Interviewer: How does a small protein grip a surface that mixes a strand edge, oily side chains and a scattering of lysines? That is the problem posed by our target, a plasmid stabilization system protein from the TACK group.

The target sequence: MLAVKIHKSALKELNSLPTNMRSKILYACKSMTNDPFEGDVKPLTGLSGVFRKRVGDYRIAFSVNFAANEVLIIKIGKREKFYEEL

The starting minibinder: QEFKLIMSFKLPDGNFTEIVIPASEIIDLSADEVDEYLERKFKELAARARSMGYSEADIREVRRKFDNGETASANQ

Predicted structure:
């Protein structure tokens, strides 16, 4: 199973979400311990090794280090604001 | 088992130290309350590092990474 690491800013973004979305995003992060590419996942254009997972109106930017069995949660944001801040 | 989020920091000697965040401890916190929570967790990390013999300079370097919001990869 993969460890899920998180940037401090992404954790704060998570806890700025409405409670119901916070739970959904946390569940998506938990599922990444098993399969980070489950669901609506695409590579981010222009950011080598970085992917985005869509969860409703929100996106999770993450990277995977398979050699270390780690996922890194980089950013969480809503739609266009997510892409503006990358 | 309980899902945990991790913040990891590389010490100057190449070893790693971590803040471990059980999801249950943060799920009901506001963003401002998370700041207070993480400050407490960093103080615990610093106390552990001191007890293991790390210098204040070592801890200050980890504090800089924590303040900057970075987390380390094991391959770095």
């Amino acid at each position: 199973m993969l460890a899920v690491k998180i940037h401090k800013s992404a954790l704060k973004e998570l806890n700025s979400l409405p409670t119901n979305m916070r739970s959904k995003i946390l569940y998506a992060c938990k599922s990444m311990t098993n399969d980070p590419f489950e669901g609506d996942v695409k590579p981010l254009t222009g950011l080598s090794g970085v992917f985005r997972k869509r969860v409703g109106d929100y996106r999770i930017a993450f990277s995977v280090n398979f050699a270390a069995n780690e996922v890194l949660i980089i950013k969480i944001g809503k739609r266009e604001k997510f892409y503006e801040e990358l | 088992q309980e899902f945990k989020l991790i913040m990891s920091f590389k010490l100057p000697d190449g070893n790693f130290t971590e803040i471990v965040i059980p999801a249950s401890e943060i799920i009901d916190l506001s963003a401002d309350e998370v700041d207070e929570y993480l400050e407490r967790k960093f103080k615990e990390l610093a106390a552990r590092a001191r007890s293991m013999g790390y210098s204040e300079a070592d801890i200050r370097e980890v504090r800089r990474k924590f303040d900057n919001g970075e987390t380390a990869s094991a391959n770095q």

Designer: The starting design pairs a strand with the target's Val4 and Ile6, while loops and helices cover the neighboring surface. All structures and binding effects here are computed, not measured. Each trial is compared with the parent, the best design so far.

Interviewer: We begin with binder Ala31 to Gly. This helix residue only grazes the target's Lys12, Asn15 and Ser16.

Designer: No real change in affinity is expected, so the parent stays. Glycine still brushes Asn15, and the methyl group probably contributes little here.

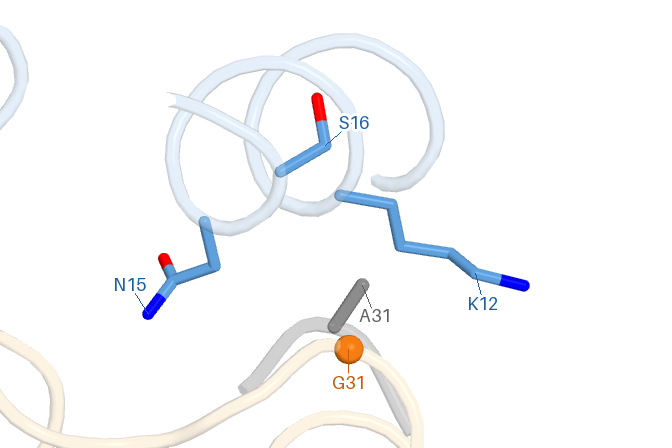
Ala31 to Gly near target Lys12, Asn15 and Ser16, with the old side chain gray, the new one orange and target residues blue. These views use one predicted model apiece and draw its polar contacts as dashes; the text goes by what most predictions agree on, which may be fewer bonds.

Interviewer: What about Leu29 to Val with Phe66 to Trp? Leu29's loop backbone hydrogen-bonds to target Asn15 and Arg22, while helical Phe66 lies against target Lys8 and bonds to it through its backbone.

Designer: The pair is expected to reduce affinity sharply. Trp66 keeps its contacts, but Val29 loses the Asn15 bond, the pose shifts, and packing on target Val4, Leu11 and Lys12 loosens. Either change in shape could be responsible.

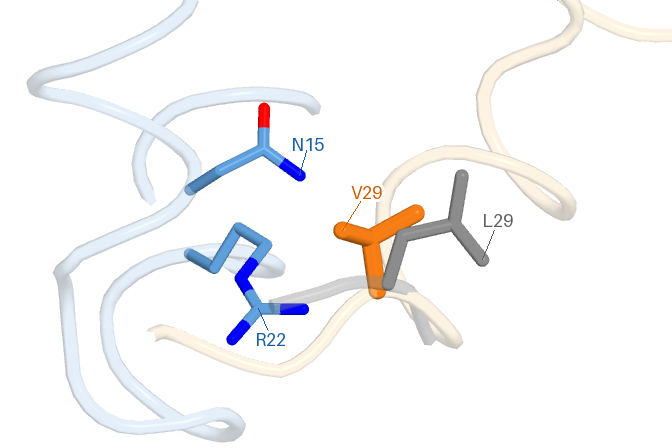
Leu29 to Val beside target Asn15 and Arg22.

Interviewer: And Leu5 to Val? It sits on the pairing strand, against the target's Val4 and Ile6.

Designer: That should reduce affinity. Valine touches Ile6 but no longer Val4, so it is probably too short for this hydrophobic patch.

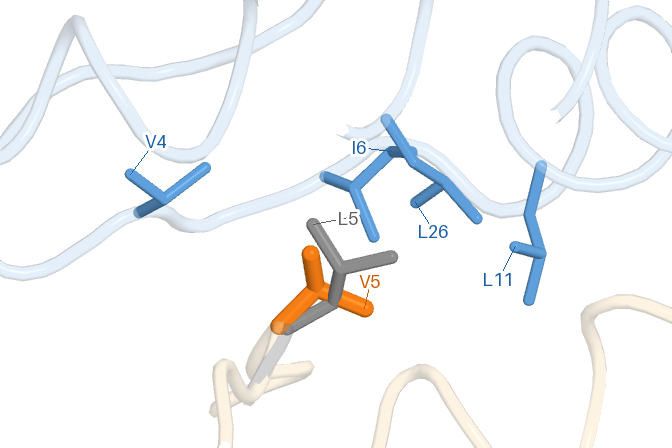
Leu5 to Val among target Val4, Ile6, Leu11 and Leu26.

Interviewer: Next, Ile19 to Met with Thr71 to Val. Ile19, on the second strand, has no steady target contact, while loop residue Thr71 rests on target His7 and Leu72.

Designer: Predicted affinity holds about level, and neither is kept. Met19 stays clear of the target, Val71 retains only His7, and binder Ala72 loses its backbone bond to target Lys5.

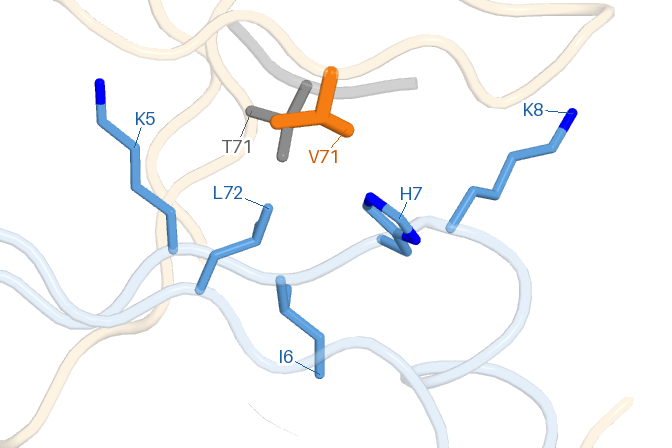
Thr71 to Val near target Lys5, His7 and Leu72.

Interviewer: How about Phe3 to Lys with Ile21 to Val? Phe3 reaches from a loop onto target Val4, Cys29, Lys30 and Thr33, while Ile21, on the second strand, skims target Leu11.

Designer: They are expected to reduce affinity severely, and no reliable binding arrangement emerges. A positive charge may suit that largely nonpolar patch beside Lys30 poorly, though Val21 could also contribute.

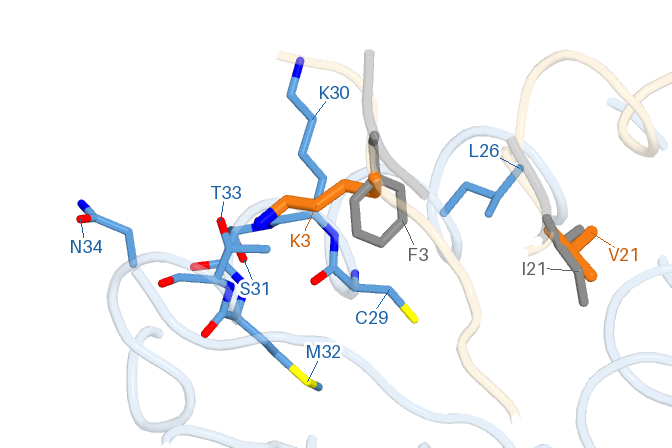
The Phe3 to Lys, Ile21 to Val variant laid onto the earlier pose, near target Leu26, Cys29, Lys30 and Thr33.

Interviewer: What if that same patch gets Phe3 to Ile alone?

Designer: Affinity is expected to stay much the same, so Phe3 remains. Isoleucine trades target Thr33 for Leu26 and keeps the other contacts, suggesting that an aromatic ring is not essential.

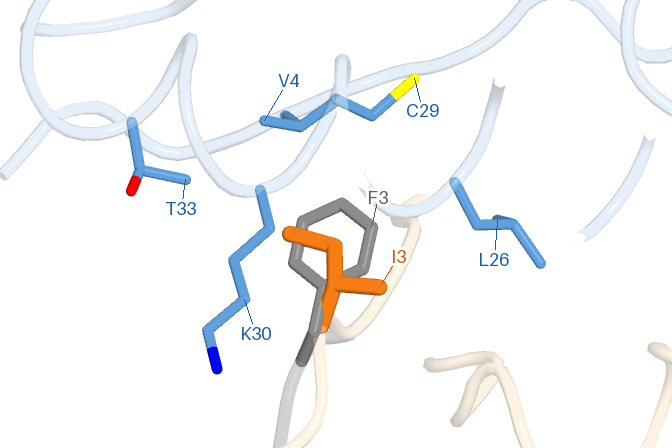
Phe3 to Ile among target Val4, Leu26, Cys29, Lys30 and Thr33.

Interviewer: Now Phe66 to Met with Thr71 to Val, at the positions facing target Lys8 and target His7 and Leu72, respectively.

Designer: This combination is expected to enhance affinity and becomes the parent. Met66 scarcely meets Lys8, while Val71 adds target Lys5 to its packing. Farther off, binder Ala31 gains a backbone bond with Asn15 and contact with Ser16. The binder may settle better overall, but neither substitution earns the credit alone, and Val71 brought no gain alongside Met19.

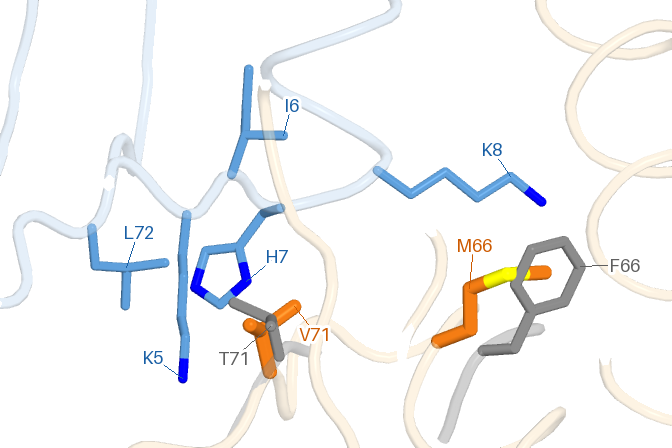
Thr71 to Val and Phe66 to Met near target Lys5, His7, Lys8 and Leu72.

Interviewer: What of Phe3 to Tyr with Ile6 to Glu? Phe3 occupies its usual patch, and binder Ile6 pairs its backbone with target Val4 and Ile6 while lying against Lys5.

Designer: Expect them to reduce affinity greatly. Tyr3 keeps the ring's contacts and Glu6 the strand pairing, but the packing on Lys5 disappears. That loss, or a poorly accommodated tyrosine hydroxyl, may be the cost.

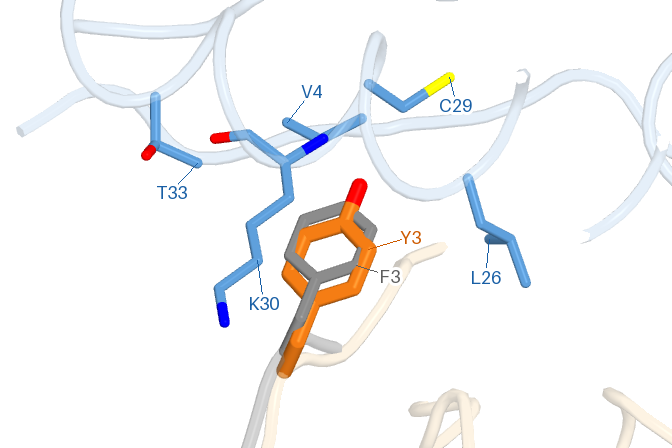
Phe3 to Tyr beside target Val4, Cys29, Lys30 and Thr33.

Interviewer: And Phe3 to Trp by itself, against Val4, Cys29, Lys30 and Thr33?

Designer: It is predicted to reduce affinity by a wide margin. Tryptophan swaps Thr33 for Leu26, as isoleucine does, but binder Leu5 comes off target Ile6. The larger ring may disturb the adjoining strand.

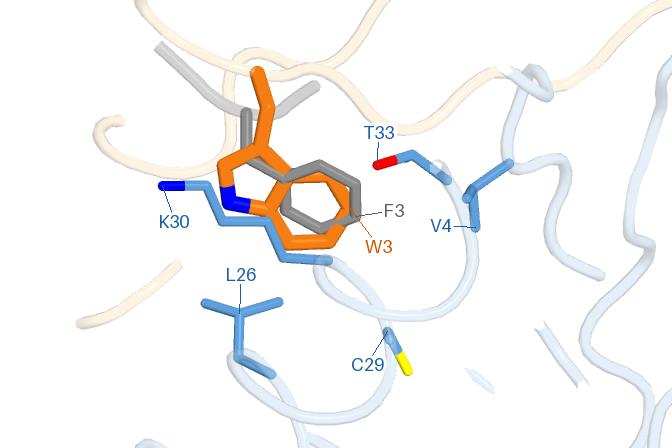
Phe3 to Trp beside target Val4, Leu26, Cys29 and Lys30.

Interviewer: Take Val34 to Gly with Ala72 to Trp. Helical Val34 covers target Leu11 and Asn15, and Ala72's loop backbone bonds to target Lys5.

Designer: Together they should reduce affinity. Trp72 keeps its bond, but Gly34 leaves Leu11, and binder Ile26, Leu29 and Ala31 all lose their backbone bonds to Asn15. Valine may support that network, although this trial does not isolate it.

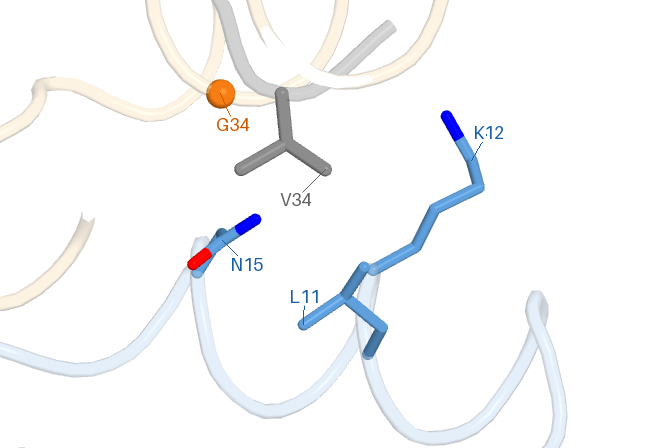
Val34 to Gly near target Leu11, Lys12 and Asn15.

Interviewer: Then Gln1 to Asn with Ser51 to Ala? The terminal Gln1 brushes target Lys30, and helical Ser51 makes no lasting contact.

Designer: Expected affinity is essentially unchanged, as is the parent. Neither new residue engages the target steadily, so these positions probably matter little to the interface.

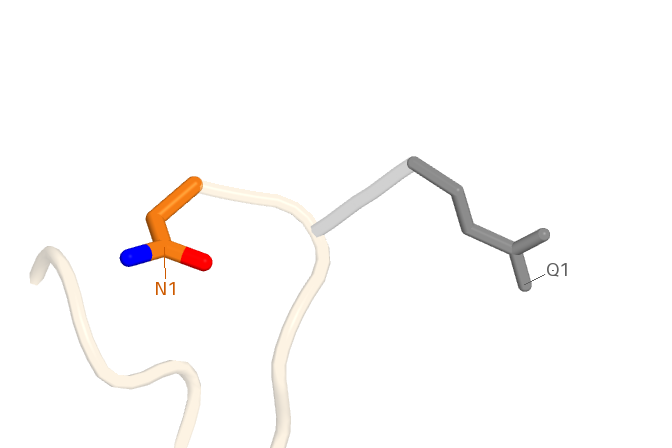
Gln1 to Asn, with the old binder laid onto the new pose and no target residue close enough to draw.

Interviewer: Consider Phe3 to Met with Asp35 to Ala. Phe3 is on the Cys29 patch, while helical Asp35 lies against target Lys12 and forms a salt bridge with it.

Designer: The prediction is that they reduce affinity steeply. Met3 gives up Thr33, and Ala35 loses touch with the target. Since isoleucine gives up Thr33 without penalty, the missing salt bridge is a plausible cause, but methionine may share the blame.

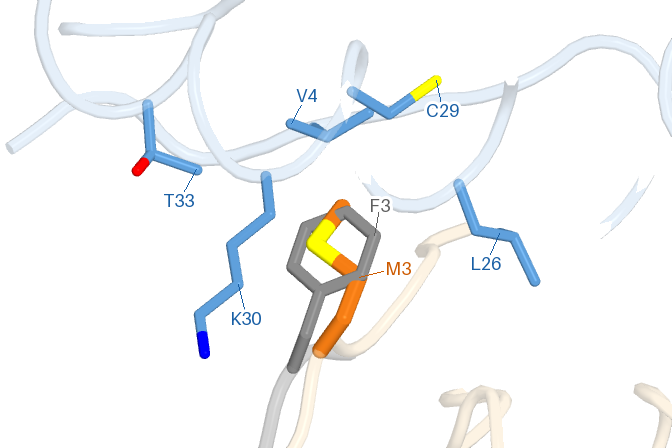
Phe3 to Met among target Val4, Cys29, Lys30 and Thr33.

Interviewer: What about Met7 to Phe with Ser30 to Ala? Met7 extends from the pairing strand to target Ile6, Lys8 and Leu11, while loop residue Ser30 grazes target Asn15.

Designer: These are expected to reduce affinity markedly. Phe7 adds target His7 and Ala30 has no steady contact, while binder Leu5 leaves Val4, Ile26 leaves Leu26, and Ala31 loses its Asn15 bond. A rigid ring may crowd the interface, or the loop may miss its serine.

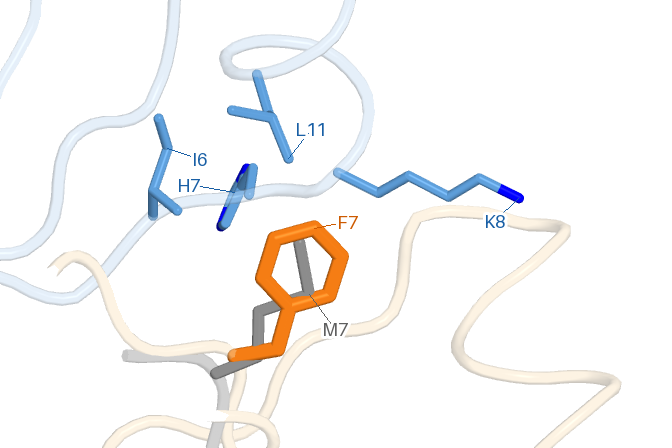
Met7 to Phe among target Ile6, His7, Lys8 and Leu11.

Interviewer: And Ser30 to His with Ala31 to Asn? Both adjoin target Asn15, with Ala31 bonding to its backbone and touching Ser16.

Designer: That pair is predicted to reduce affinity. His30 makes no stable contact, and Asn31 rests on Asn15 and Ser16 without the backbone bond. Packing on target Leu11, Lys12 and Leu26 also slips, perhaps because bulkier residues unsettle the start of the helix.

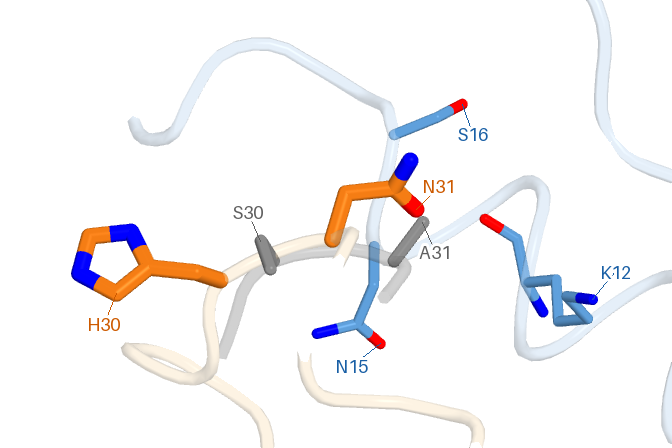
Ala31 to Asn and Ser30 to His near target Lys12, Asn15 and Ser16.

Interviewer: How do Val34 to Pro and Leu38 to Phe fare? Both helix residues meet target Leu11, with Val34 also on Asn15 and Leu38 on Lys8.

Designer: They are expected to reduce affinity drastically, with no dependable pose. Proline could distort the helix, and phenylalanine could overfill the space beside Leu11.

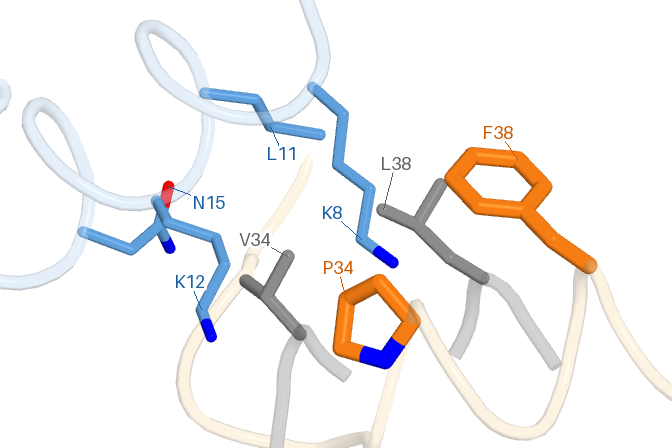
The Leu38 to Phe, Val34 to Pro variant laid onto the earlier pose, near target Lys8, Leu11, Lys12 and Asn15.

Interviewer: What about Gly69 to Asn? In the parent, this loop glycine bonds to target His7 through its backbone.

Designer: The substitution is expected to enhance affinity, and it is kept. Asparagine preserves that bond, packs against His7, and hydrogen-bonds to target Ser9 and the backbone of Lys8 and Ser9. Its amide probably satisfies exposed backbone groups where the target's helix begins.

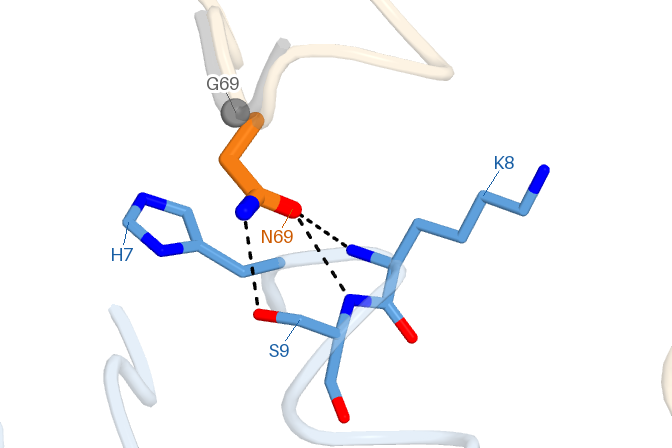
Gly69 to Asn beside target His7, Lys8 and Ser9.

Interviewer: Which design is best overall?

Designer: The one carrying Phe66 to Met, Gly69 to Asn and Thr71 to Val. Its modelled interface is confident, and it is expected to enhance affinity greatly over the start.

Its sequence: QEFKLIMSFKLPDGNFTEIVIPASEIIDLSADEVDEYLERKFKELAARARSMGYSEADIREVRRKMDNNEVASANQ

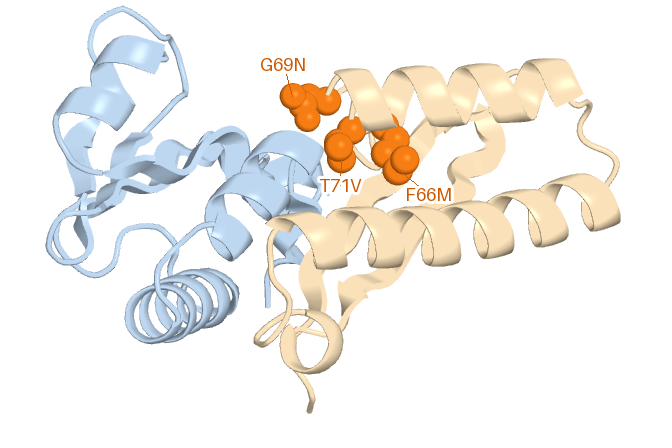
The final complex, with the target pale blue, the binder pale orange and side chains that differ from the start as orange spheres.

Interviewer: So what does this target want from a binder?

Designer: The predictions favor a strand paired with target Val4 and Ile6, carrying binder Leu5, Ile6 and Met7, and preceded by a medium-sized hydrophobic residue, Phe or Ile, at position 3. They favor loop backbone bonds to target Asn15 and Arg22, a small residue at binder position 31, aliphatic Val34 and Leu38 over target Leu11, and acidic Asp35 opposite target Lys12. Around target His7, they favor the amide of Asn69, with Met66 and Val71 as a pair.

They argue against tryptophan at position 3 and shortening Leu5. Less certainly, because these came in pairs, they disfavor polar residues at 3, a charge at 6, large rings at 7 or 38, and glycine or proline at 34.